The target is Elongin-B: MDVFLMIRRHKTTIFTDAKESTSVYELKRIVEGILKRPPEDQRLYKDDMELEDMQTLGNCGFTNQTARPQSPGTVGLAFRLSDDSFEQLRMEPFSTPPELPDVMKPQDSGSTGNEQAVQ

The starting binder is: GKKKILKLLKEILMKFKKRVKDKKLVKKVEKAAKKVEKIIKKIKSEKEMRDILEEFIPFLMQLIKENGAKRMTFVIN

Backbone model:
């Protein structure tokens, strides 16, 4: 089952899809390809809980039902500073802009999901 | 700044167009991207510019999911 994620650190946001069966370690490899930091220099978080490399995204609570394209699951990211320390988890607040074009407005609140009607 | 944000918008659109072959869908996205560009040009706050990009990408990902396109990753930095 597909899950849709925002991986966030400071001002950086990575939008990606994955599977419920994708491991946290595999997600760190995706981050490595983009941000050029190896998995051992990364900590990933759901809320304030650090995720373990061997866990799947589904086991961490990211499901097809909860991590949707226009309501993605949020993964916090912190980088290693030294052999013995990691930076504190910090990400800029996410907000909806006031001038969002109507075609882009989310449809995740009503459960109606009829793509034909949203044209 | 604004030039960086507009460059990101162009890169996001180009990545979408490389992966999606449905011409009607591409035209819909191009129209949305032009509206986003006009809004960004009126905005003075970089945060607000980033906020609209952070809504544009989810909109694209919903369309990709609905149209069976393969995996795609987008970055805002």

Every structure and every effect on binding described here is a computational prediction, not a measurement.

In the Asp51Glu variant, predicted recognition of the target is intact. On the binder's third helix, Asp51 hydrogen-bonds to target Ser95 and rests against Pro97. The longer glutamate keeps that bond, adds one to the Ser95 backbone and trades Pro97 for Phe94. Binder Glu54 loses its salt bridge to target Arg8. With no net gain, the starting sequence remains the working design.

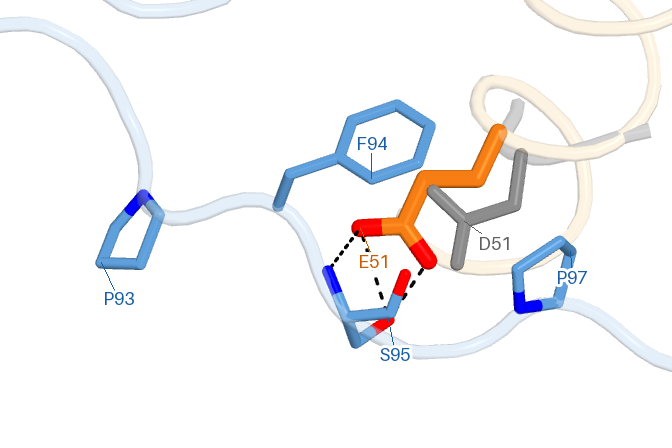
Asp51Glu, with the old side chain in gray, the new in orange, and target Phe94, Ser95 and Pro97 in blue. Each close-up shows one of several predicted models, with close polar atoms joined by dashes; the description keeps to bonds found in a majority of the models.

What Glu55Gln and Ile57Leu together do to predicted binding is weaken it greatly. The neutral glutamine keeps target Leu100 but loses Pro97, while leucine meets target Phe15 as isoleucine did. Binder Arg50 also loses its hydrogen bond to the backbone of target Lys11. Neither substitution can be blamed alone, and both are dropped.

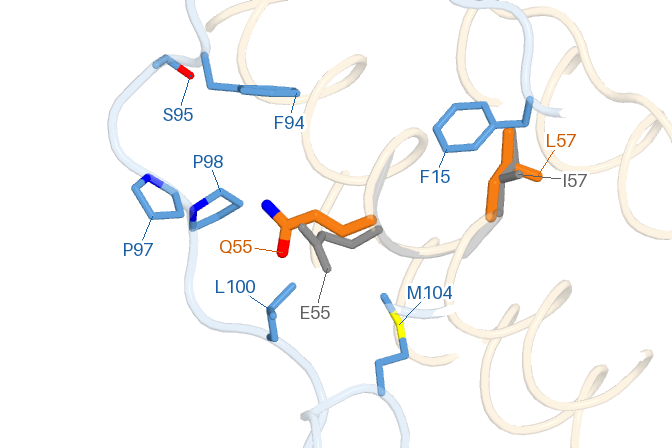
Glu55Gln and Ile57Leu, with target Phe15, Pro97 and Leu100.

In the Glu55Gln and Gln62Arg variant, modelled recognition is far poorer than in the working design. Binder residue 55 again loses target Pro97, and the new arginine keeps target Gln70 but gives up Pro69. Glu55Gln is common to both setbacks, which makes it a suspect, though it is never tested alone. Neither change is kept.

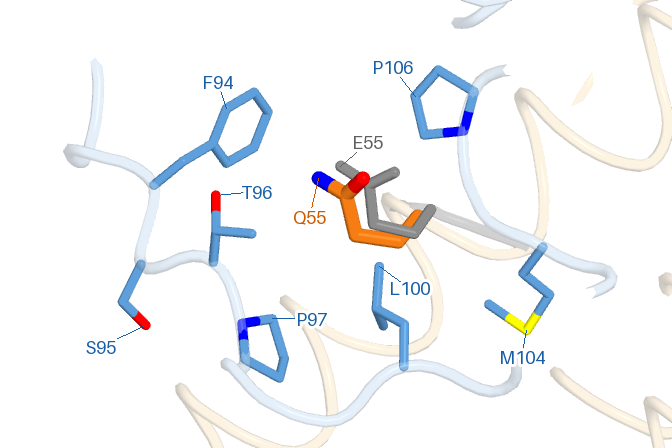
Glu55Gln, with target Phe94, Pro97 and Leu100.

With Lys47Leu and Val75Asn, computed binding is sharply diminished. Leucine cannot make the lysine's hydrogen bonds to target Ser95 and the Pro93 backbone. On the binder's strand, the polar asparagine retains target Ile34 but loses Ile14. Either the missing bonds or the poorer hydrophobic match could be responsible, and the pair is discarded.

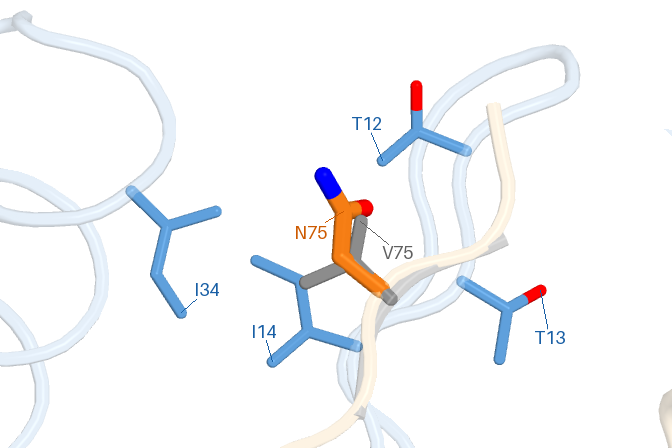
Val75Asn, with target Ile14 and Ile34.

In the Ile76Val variant, recognition is predicted to hold steady. The shorter side chain no longer reaches target Phe15, but the backbone hydrogen bond to target Thr13 survives. Strand pairing therefore seems to matter more here than that side-chain contact. The working design keeps isoleucine.

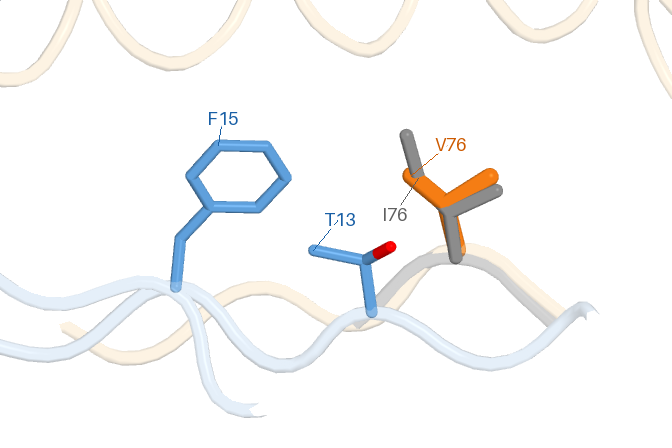
Ile76Val, with target Thr13 and Phe15.

The expected effect of Glu54Tyr with Phe74Leu is to weaken binding severely. Tyrosine lies against target Thr13, Phe15 and Phe94, without the glutamate's salt bridge to Arg8 or hydrogen bond to Thr13. Binder residue 74 still pairs with the backbone of target Phe15. The rigid tyrosine ring may fit poorly, or the binder may miss its phenylalanine. Both changes are set aside.

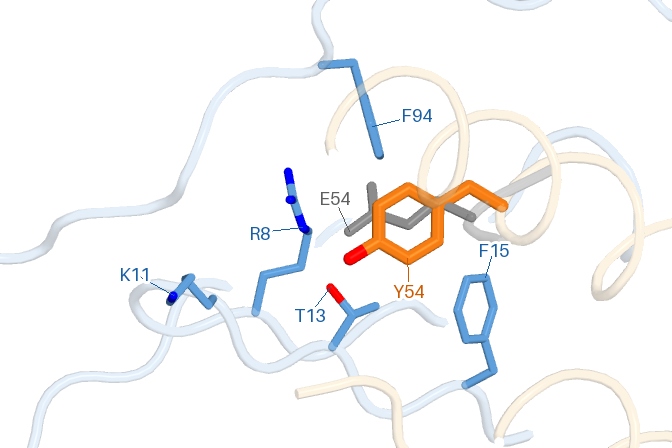
Glu54Tyr, with target Arg8, Thr13, Phe15 and Phe94.

In the Glu54Met variant, predicted recognition is improved over the working design. Methionine also gives up the polar bonds to target Arg8 and Thr13, and it settles against Thr13, Phe15 and Phe94. A flexible, nonpolar chain plausibly suits these aromatic rings better than a carboxylate, which is costly to withdraw from water. This also suggests that the lost salt bridge alone does not explain the tyrosine result. Glu54Met enters the working design.

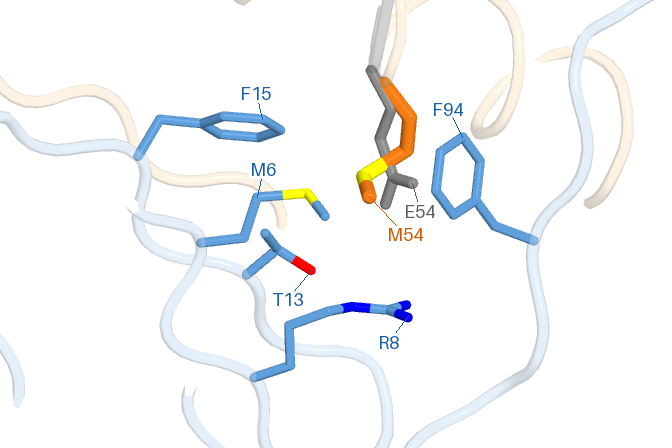
Glu54Met, with target Arg8, Thr13, Phe15 and Phe94.

With Gln62Tyr and Ile76His, modelled binding is greatly diminished. Beforehand, binder Gln62 touches target Pro69 and Gln70, while binder Ile76 pairs with target Thr13 and touches Phe15. The variant cannot be placed reliably on the target, so there are no new contacts to explain the loss. It is not carried forward.

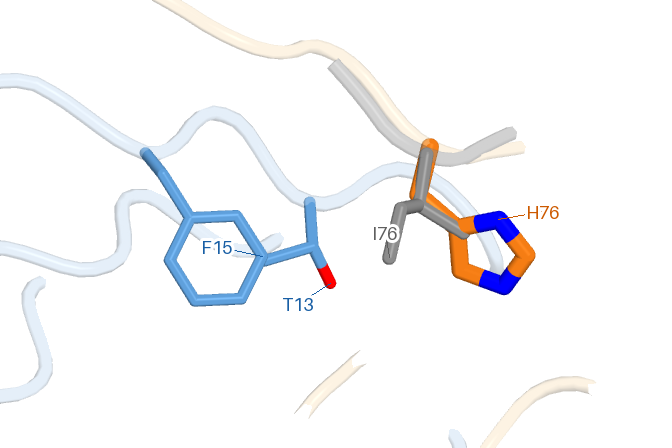
Ile76His, with target Thr13 and Phe15.

In the Ile57Val and Pro58Lys variant, recognition is predicted to be better. Valine still meets target Phe15, and lysine keeps the proline's contacts with target Phe15 and Gln70 while extending to Pro72. Proline lacks the amide hydrogen that a helix uses for bonding, so replacing it may also steady the third helix. The credit cannot be divided, and both substitutions join the working design.

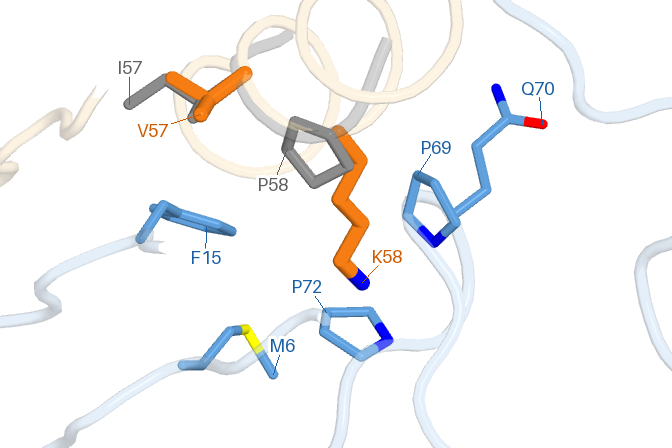
Pro58Lys and Ile57Val, with target Phe15, Gln70 and Pro72.

What Lys28Leu and Lys58Asn do to computed binding is leave it about as it is. On the binder's second helix, leucine touches target Val103 as lysine did. Asparagine holds target Gln70 and Pro72 but loses Phe15, which binder Phe74 now contacts. A positive charge thus seems dispensable at both positions, though the working design retains both lysines.

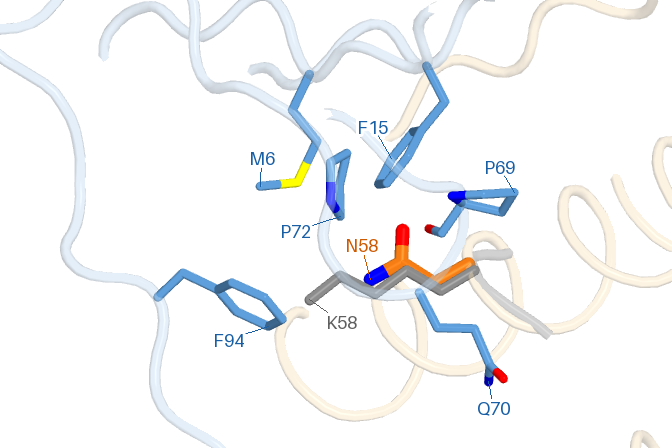
Lys58Asn, with target Phe15, Gln70 and Pro72.

In the Ile52Met variant, expected recognition is roughly equal to that of the working design. Isoleucine touches target Pro97, and methionine reaches Leu100 and Met104 as well. The wider reach brings no clear benefit, perhaps because holding a flexible chain still has its own cost. Ile52 stays in the binder.

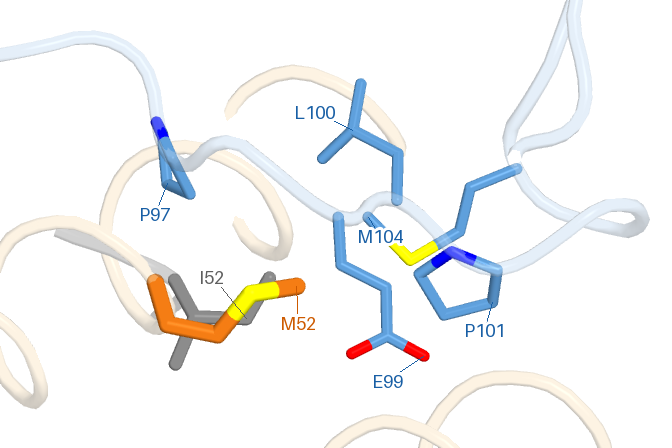
Ile52Met, with target Pro97, Leu100 and Met104.

With Arg50Thr, predicted binding is diminished. The arginine forms a salt bridge with target Glu92 and lies along target Lys11, despite their like charges. The short threonine makes no lasting contact, and binder Lys47 loses its hold on target Glu92 and Ser95. Arginine's reach and charge appear to outweigh any repulsion, and it is retained.

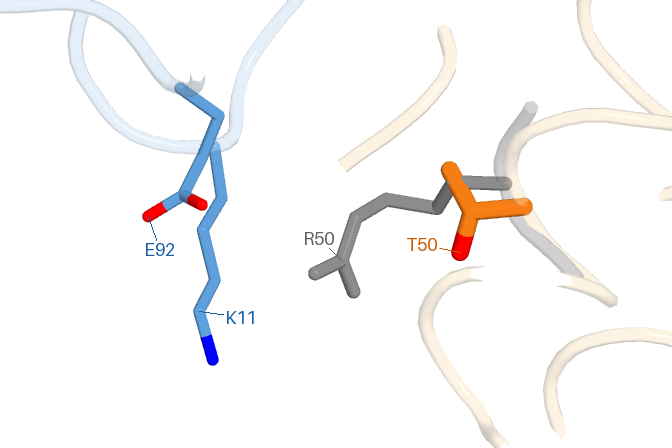
Arg50Thr, with target Lys11 and Glu92.

In the Phe59Met variant, modelled recognition is intact. Both side chains sit against target Val103 and Met104, suggesting that this patch needs hydrophobic cover but not necessarily an aromatic ring. The working design is unchanged.

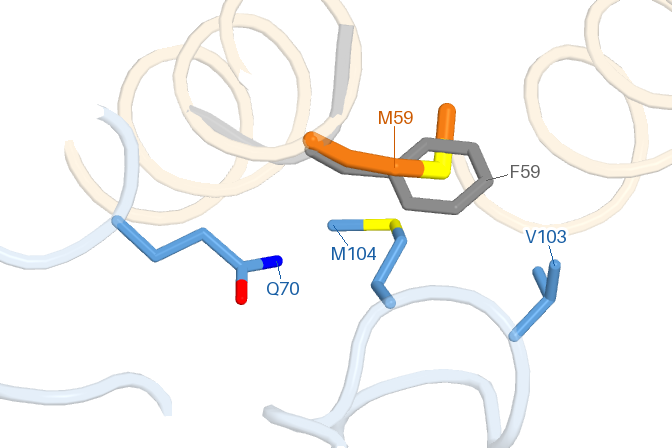
Phe59Met, with target Val103 and Met104.

Together, Glu48Asp and Glu55Tyr are predicted to leave binding much as it is. Binder residue 48 goes from no stable contact to grazing target Pro97 and Pro98. Tyrosine keeps target Phe94, Pro97 and Leu100, adds Pro106 and hydrogen-bonds to Thr96, while the binder's second helix gains some contacts and loses others. Position 55 apparently does not require a negative charge, so charge loss alone is unlikely to explain the glutamine variants. Neither substitution is adopted.

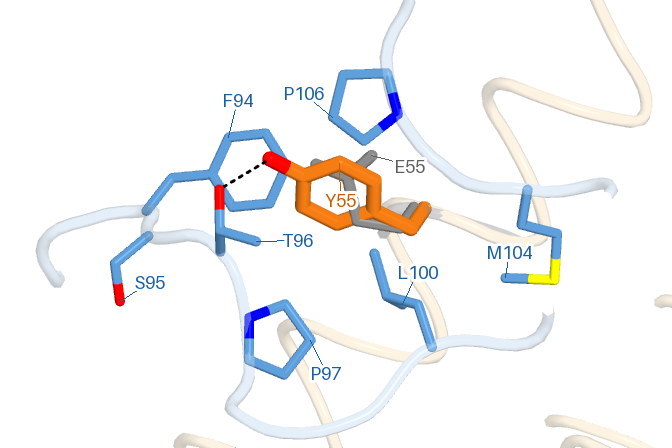
Glu55Tyr, with target Phe94, Thr96, Pro97, Leu100 and Pro106.

In the Val57Trp variant, computed recognition is far poorer than in the working design. Tryptophan touches target Phe15 as valine does, and binder Met61 loses target Thr16 while other contacts appear. These shifts do not account for so large a drop, but the bulky indole may be hard to accommodate. Valine stays.

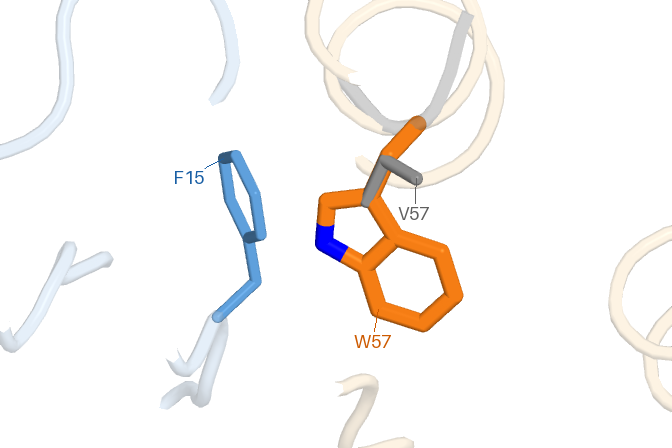
Val57Trp, with target Phe15.

With Lys28Arg, predicted binding is preserved. Lysine rests on target Val103, whereas arginine only brushes Val103 and Lys105. Binder Lys31 and Lys35 pick up contact with that valine, which may compensate. The substitution is not kept.

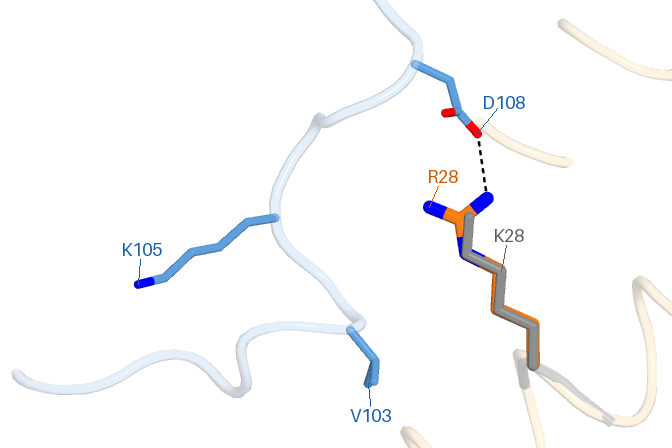
Lys28Arg, with target Val103 and Lys105.

The best design overall carries Glu54Met, Ile57Val and Pro58Lys, has a confidently modelled interface, and is predicted to bind better than the start: GKKKILKLLKEILMKFKKRVKDKKLVKKVEKAAKKVEKIIKKIKSEKEMRDILMEFVKFLMQLIKENGAKRMTFVIN

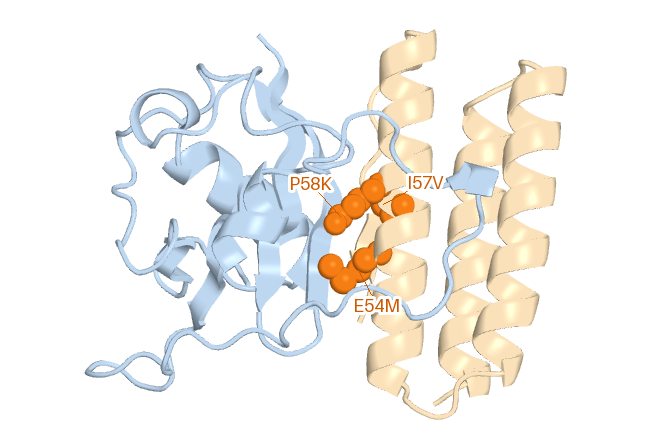
The final complex, with the target in pale blue, the binder in pale orange and the substituted side chains as orange spheres.

Against Elongin-B, the predictions favor a binder helix that covers target Phe15 and Phe94 with moderately sized side chains. That means flexible, nonpolar methionine at binder position 54, and compact valine at 57 together with lysine or asparagine in place of proline at 58. Nearby, they favor a long, positive side chain at 50 for target Glu92, and possibly a hydrogen-bond donor at 47 for target Pro93 and Ser95.

The favored designs also pair the backbone of binder residues 74 and 76 with target Phe15 and Thr13, and set a nonpolar residue 75 against target Ile14. Hydrophobic residues at binder positions 52 and 59 cover target Pro97, Val103 and Met104, with some freedom of shape.

The predictions argue most directly against tryptophan at binder position 57 and threonine at 50. Tyrosine at 54, glutamine at 55, asparagine at 75, histidine at 76 and large replacements for Gln62 also call for caution, though each appears only alongside another substitution.